The target is the ribonuclease P protein component from unclassified Porticoccaceae.

Target sequence: MPGAAFGKNRRLLKSSDYTEVFDNNSVRVAHPNLLILSQPNGTETSRLGLVIGKKNVPTAVARNKIKRVVRETFRLTELPVAVDLVFLARKDLGKLSSAELAALIRQSWGRLTARLNKEINRDA

Starting minibinder sequence: SEELIEEIFAAALEIFSDELDRLMDERGIYDDDNDDELRAIISEPTSEMKERFRRLLKEFGLEDQ

Structure prediction before any mutation:
């Protein structure tokens, strides 16, 4: 049987999960429209938390589209180490076309991967 | 109620995110070429906002020890 309750093992579920990342993030990716904070979690499974605020993304349709694209691309991304992640939408992320949004988010996962690899190699 | 608690939690996260975005804009940090400064912003100016966030979560019983 799976070890995680109801398949929630891929999500940050508790407030302390978020605050640990805010306090201890070691690898970051930033763009004018998004911010990703991450911290290795010492497990085999990466987890994702989303902060997509109404101020930065005013319409519910845009917020839901961003959530879907981030979650879909996250599931397809193989990171070199398991991390707890917080994805933060910045101003104007919701104004990107679907193609632009998907491209930016995929690029951001690629940058995260590269930075995680660099951090791992620094400690070797 | 559970719905109210979730709304308070979401509101606290939005407040933190809005302040961080404001600080990044104020300091001209638009991408990750400025990683040292980004780390400093997250660590120093947001330490007060992180403490407010933690206090809010604690007051509403949302923290997990």
């Amino acid at each position: 049987m799976p070890g995680a309750a109801f398949g929630k093992n891929r999500r940050l579920l508790k407030s302390s999960d978020y605050t640990e990342v805010f306090d201890n993030n070691s690898v970051r990716v930033a763009h004018p429209n998004l911010l990703i904070l991450s911290q290795p979690n010492g497990t085999e499974t990466s987890r994702l938390g989303l902060v997509i605020g109404k101020k930065n993304v005013p319409t519910a349709v845009a917020r839901n589209k961003i959530k879907r694209v981030v979650r879909e691309t996250f599931r397809l991304t193989e990171l070199p180490v398991a991390v707890d992640l917080v994805f933060l939408a910045r101003k104007d992320l919701g104004k990107l076309s679907s193609a632009e949004l998907a491209a930016l988010i995929r690029q951001s996962w690629g940058r995260l991967t590269a930075r995680l690899n660099k951090e791992i190699n620094r400690d070797a | 109620s559970e719905e109210l608690i979730e709304e308070i939690f979401a509101a606290a996260l939005e407040i933190f995110s809005d302040e961080l975005d404001r600080l990044m804009d104020e300091r001209g940090i638009y991408d990750d070429d400025n990683d040292d400064e980004l780390r400093a912003i997250i660590s120093e100016p947001t330490s007060e906002m992180k403490e407010r966030f933690r206090r809010l979560l604690k007051e509403f019983g949302l923290e997990d020890q």

All structures and binding effects here are computed, not measured.

Q: Does a binder with M24E and I29L outperform the starting design in predicted binding?

A: No, it underperforms. In the binder's first helix, M24 lies against target R90, which loop residue I29 only grazes. Glutamate might seem a natural partner for arginine, but the variant cannot be placed reliably, so the cause is unclear. The start remains the parent, the best design so far, on which each step builds.

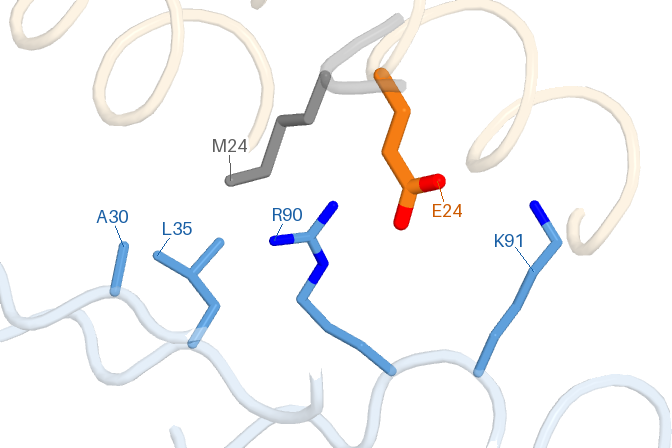
M24E overlaid on the parent's pose near target R90 and K91, with the old side chain gray, the new one orange and target residues blue. Throughout, dashed lines are the polar contacts of just the one model drawn; the discussion ignores those that don't recur across predictions.

Q: How would you characterise the outcome of D35R with I42H?

A: Impaired binding is predicted. In the parent's second helix, D35 forms a salt bridge with target R28, and I42 rests on target R28 and L37. The variant's position is uncertain, but charge repulsion and poorer hydrophobic packing are plausible causes.

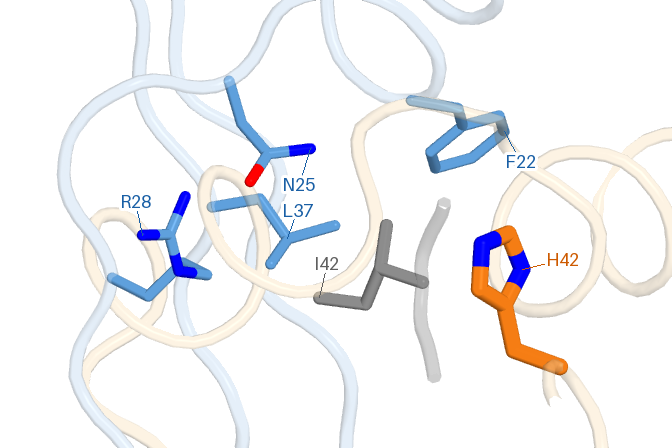
I42H overlaid on the parent's pose, near target F22, R28 and L37.

Q: Do L20R and D31H strengthen, weaken or preserve binding?

A: They weaken it, by the computed estimate. Binder L20, in the first helix, meets target L35, while loop residue D31 skims target A30 and H31. No dependable pose emerges, though adding arginine and removing an acid may suit this basic target poorly.

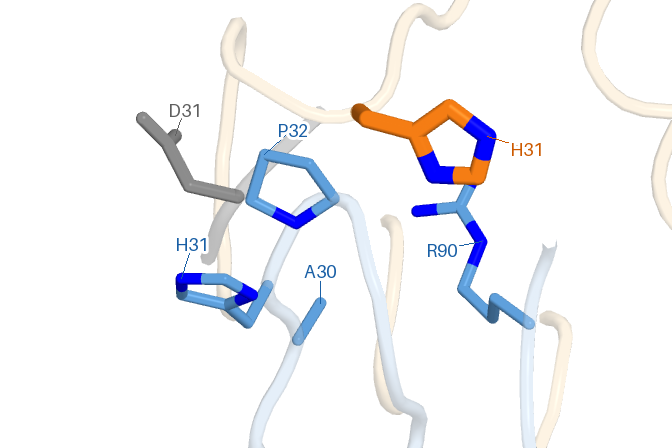
D31H overlaid on the parent's pose, near target A30, H31 and P32.

Q: Is the variant with D18Y and L38D expected to outperform the parent?

A: No, it underperforms. Binder D18 contacts target K55 from the first helix, and L38 contacts target R28 and L35 from the second. The new arrangement is unresolved, but aspartate would probably replace leucine's nonpolar packing badly.

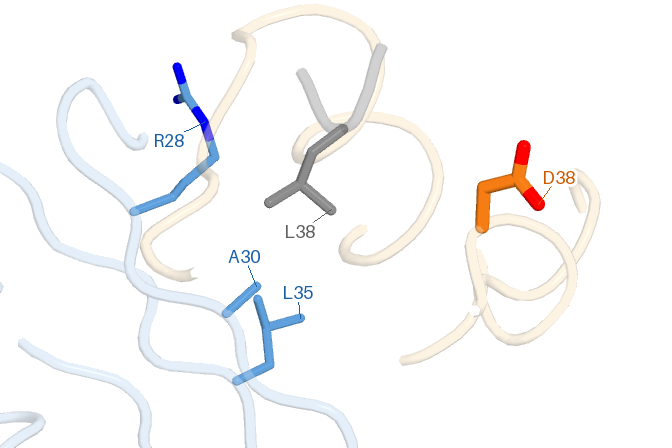
L38D overlaid on the parent's pose, near target R28 and L35.

Q: What is the binding outcome of Y30E with D64E?

A: Predicted binding is impaired. Both binder loop residues make only glancing contacts, Y30 around target P32 and R90, and D64 at target S16. With no trustworthy pose for the variant, these contacts do not explain the loss.

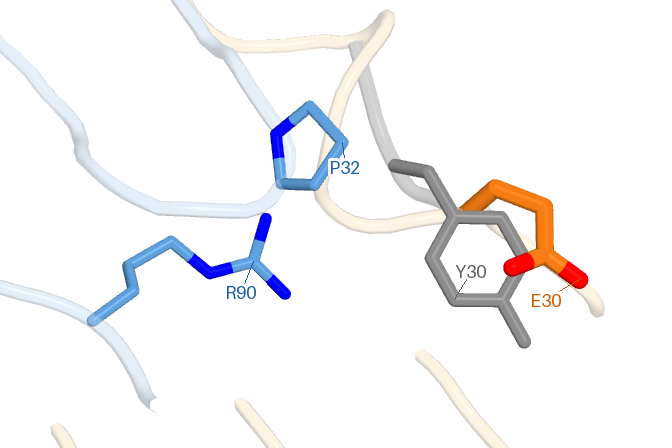
Y30E overlaid on the parent's pose, near target P32 and R90.

Q: Would you estimate that F9L and S17L strengthen, weaken or preserve binding?

A: They strengthen it greatly, by this prediction. In the first helix, L9 keeps phenylalanine's contacts with target S15 and Y18 and adds target L13. Binder L17 settles against target L88, which serine only brushed. Binder E2 and E3 gain contacts, while L20 and D25 lose some. Better hydrophobic fit may be responsible, though neither mutation is tested alone. Both pass into the new parent.

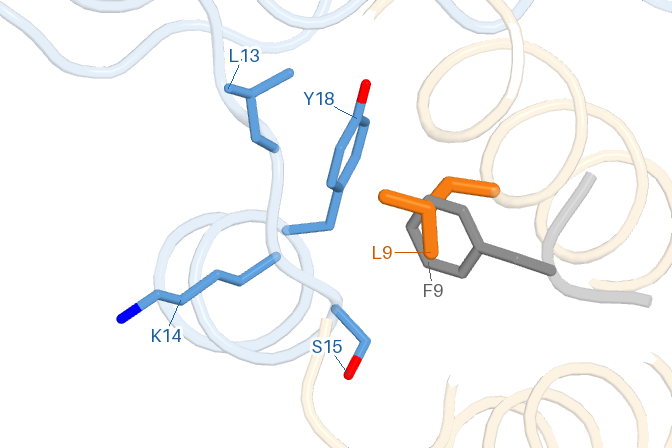
F9L beside target L13, K14, S15 and Y18.

Q: Does the variant with E14W and L17D outperform this parent in modelled binding?

A: No, it underperforms by a wide margin. Binder E14, in the first helix, hydrogen-bonds to the backbone of target K54 and K55. Tryptophan's side chain cannot accept such bonds, and D17 would put a charge beside target L88. Either could hurt, but the variant has no reliable placement.

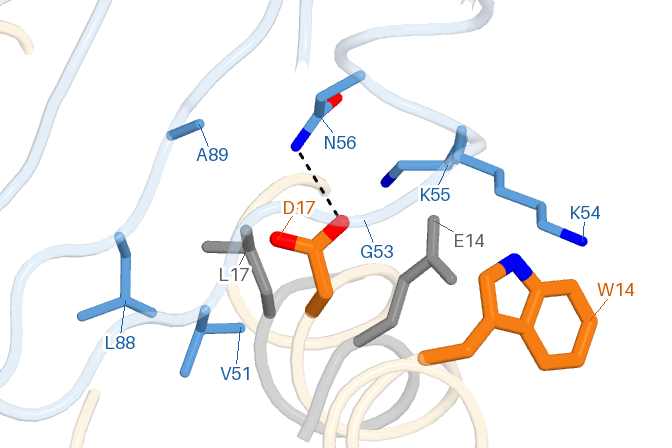
E14W and L17D with target G53, K54, K55 and L88.

Q: How does binding fare with L13Q and M49L?

A: It is predicted to be impaired. Binder L13, in the first helix, nestles among target Y18, F22 and V51, and glutamine gives up the F22 contact. In the second helix, L49 loses methionine's hold on target T19 and F22. Despite gains elsewhere, uncovering this aromatic residue probably costs the variant.

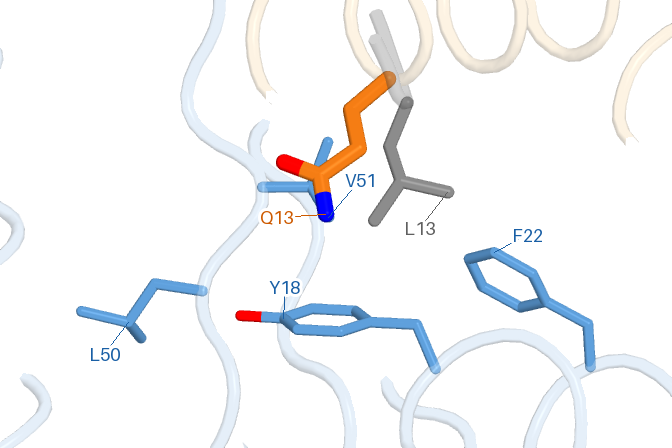
Binder mutation L13Q beside target Y18, F22 and V51.

Q: Are D32N and R39I likely to strengthen, weaken or preserve binding?

A: They weaken it, as computed. Binder loop residue D32 hydrogen-bonds to the backbone of target A30 and forms salt bridges with target R111 and R115. Asparagine still makes hydrogen bonds but cannot form the bridges. In the second helix, I39 removes a like charge beside target R28, a relief that the lost bridges may outweigh.

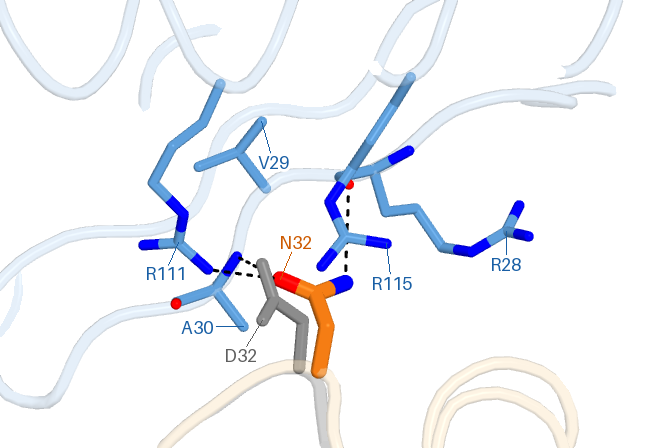
D32N beside target A30, R111 and R115.

Q: Does the variant with F16W and L17S outperform the parent in predicted binding?

A: Yes, by a wide margin. In the first helix, W16 retains target F22 and L88 and also reaches target L37. Binder position 17 returns to serine and loosens its contact with target L88, while binder D21 gains a hydrogen bond to target N56. The larger ring may fill the hydrophobic surface better, perhaps helped by a smaller neighbour. This variant becomes the parent.

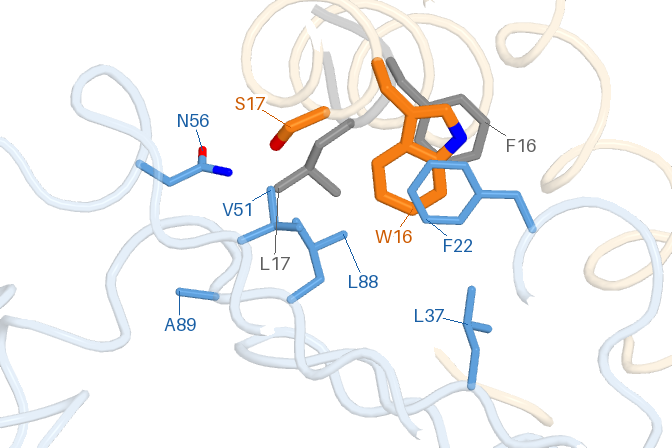
F16W and L17S beside target F22, L37, N56 and L88.

Q: How would you characterise the outcome of E14V with T46H?

A: Severely impaired binding is predicted. Binder V14 still touches target G53 but lacks glutamate's hydrogen bond to the target K54 backbone. In the second helix, H46 loses threonine's packing against target T19 and F22, and binder W16 also slips off target L37. The damage may therefore involve both helices.

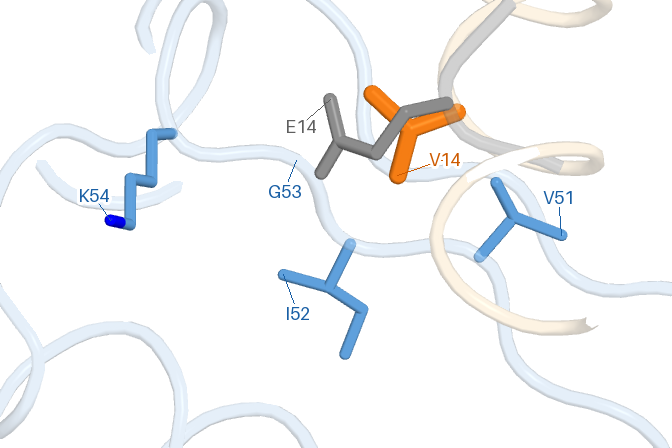
E14V beside target G53 and K54.

Q: Do D21V and D31N strengthen, weaken or preserve binding?

A: They weaken it, by this prediction. In the first helix, V21 lies against target N56 and R90 but cannot keep aspartate's hydrogen bond to N56. Binder position 31 stays peripheral. The missing bond may contribute, as may binder T46 and M49 parting from target T19.

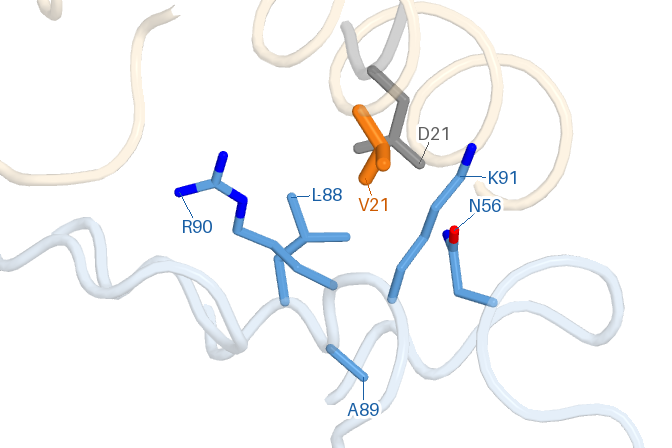
D21V beside target N56 and R90.

Q: Is the variant with D18N and F53Y expected to outperform the parent?

A: Yes, it outperforms. Binder N18 rests against target K55, which aspartate only grazes in the parent. In the second helix, Y53 meets target S15 just as phenylalanine does. These small differences do not clearly explain the gain. Both mutations are carried forward.

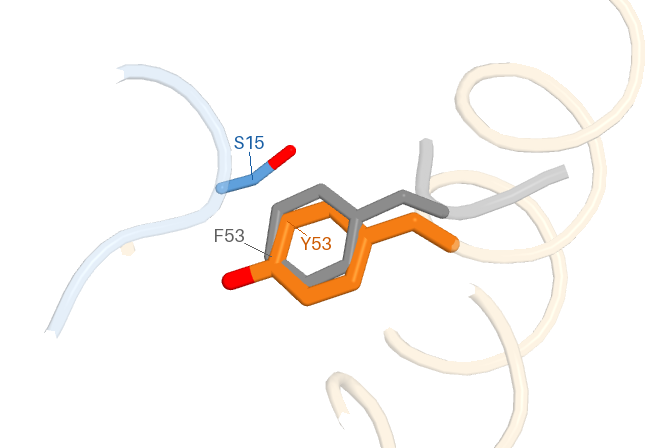
F53Y beside target S15.

Q: What is the binding outcome of L4R with D32E?

A: Modelled binding is greatly impaired. Binder position 4 has no lasting target contact in either form. Binder E32 keeps the bond to the target A30 backbone, but its salt bridge moves from target R115 to R111, and binder D21 loses its bond to target N56. The longer acid may fit less well, though an indirect effect of R4 is also possible.

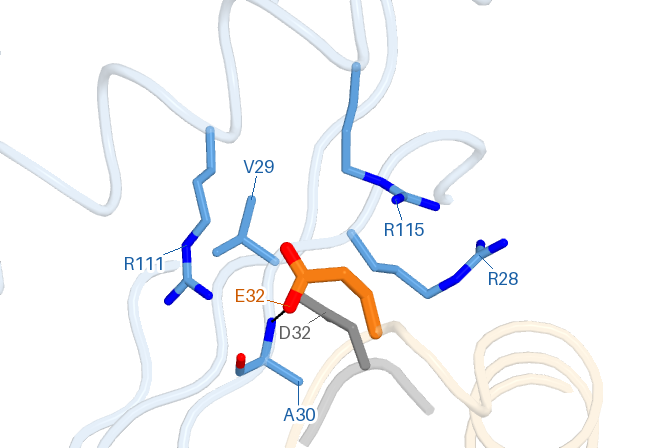
D32E beside target A30, R111 and R115.

Q: Would you estimate that D21V and D35P strengthen, weaken or preserve binding?

A: They weaken it sharply, as computed. Binder V21 forfeits the hydrogen bond to target N56 and the salt bridge to target R90, while P35 loses the bridge to target R28. The binder shifts, and its W16 leaves target L37, V51 and L88. This suggests that the two acids help to position the hydrophobic contacts, although proline could also distort the backbone.

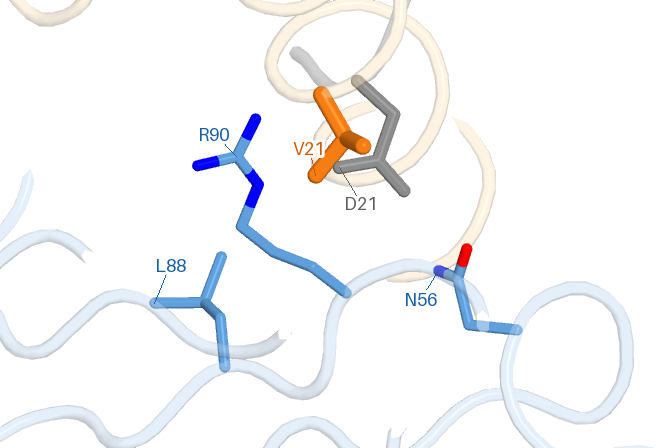
D21V beside target N56, L88 and R90.

Q: Does the variant with D31N and D32E outperform the parent in predicted binding?

A: No, it underperforms. Binder N31 hardly engages the target, while E32 keeps the bond to target A30 and pairs with both target R111 and R115. It does lose aspartate's packing on target V29, but the contacts offer no clear explanation. An added salt bridge need not mean a better design.

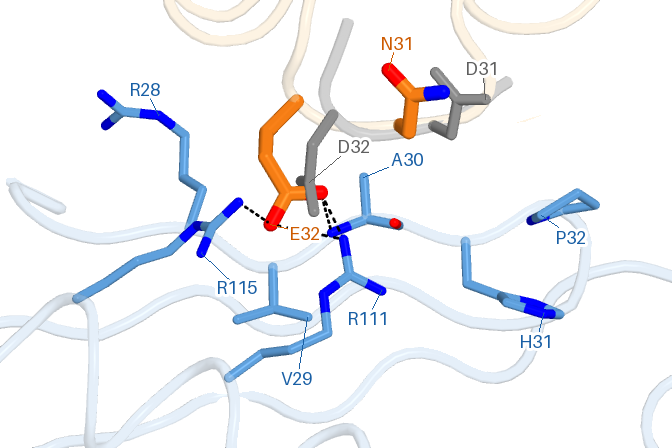
D32E and D31N beside target V29, A30, R111 and R115.

The best design overall carries F9L, F16W, D18N and F53Y, with serine restored at position 17, and is predicted to bind far better than the start.

Final sequence: SEELIEEILAAALEIWSNELDRLMDERGIYDDDNDDELRAIISEPTSEMKERYRRLLKEFGLEDQ

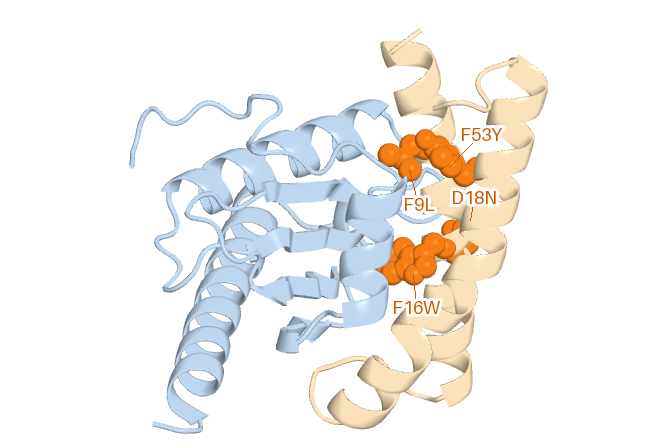
The final complex, with the target pale blue, the binder pale orange and side chains that differ from the start as orange spheres.

The predictions favor a hydrophobic centre with well-placed polar groups around it, though paired mutations leave individual roles inferred. At the centre, binder L9, L13 and the large aromatic W16 cover target Y18, F22, L37, V51 and L88. Binder I42, T46 and M49 add uncharged packing around target T19, F22 and L37. N18 and Y53 are favored as a pair, beside target K55 and S15.

Around that centre, the predictions favor acids on the binder: E14 for the target K54 and K55 backbone, D21 for target N56 and R90, D35 for target R28, and D32 for target A30 and R115, where aspartate appears preferable to asparagine or glutamate. They argue against removing those acids, and against putting charged or more polar side chains at binder packing positions 13, 20, 38 and 42.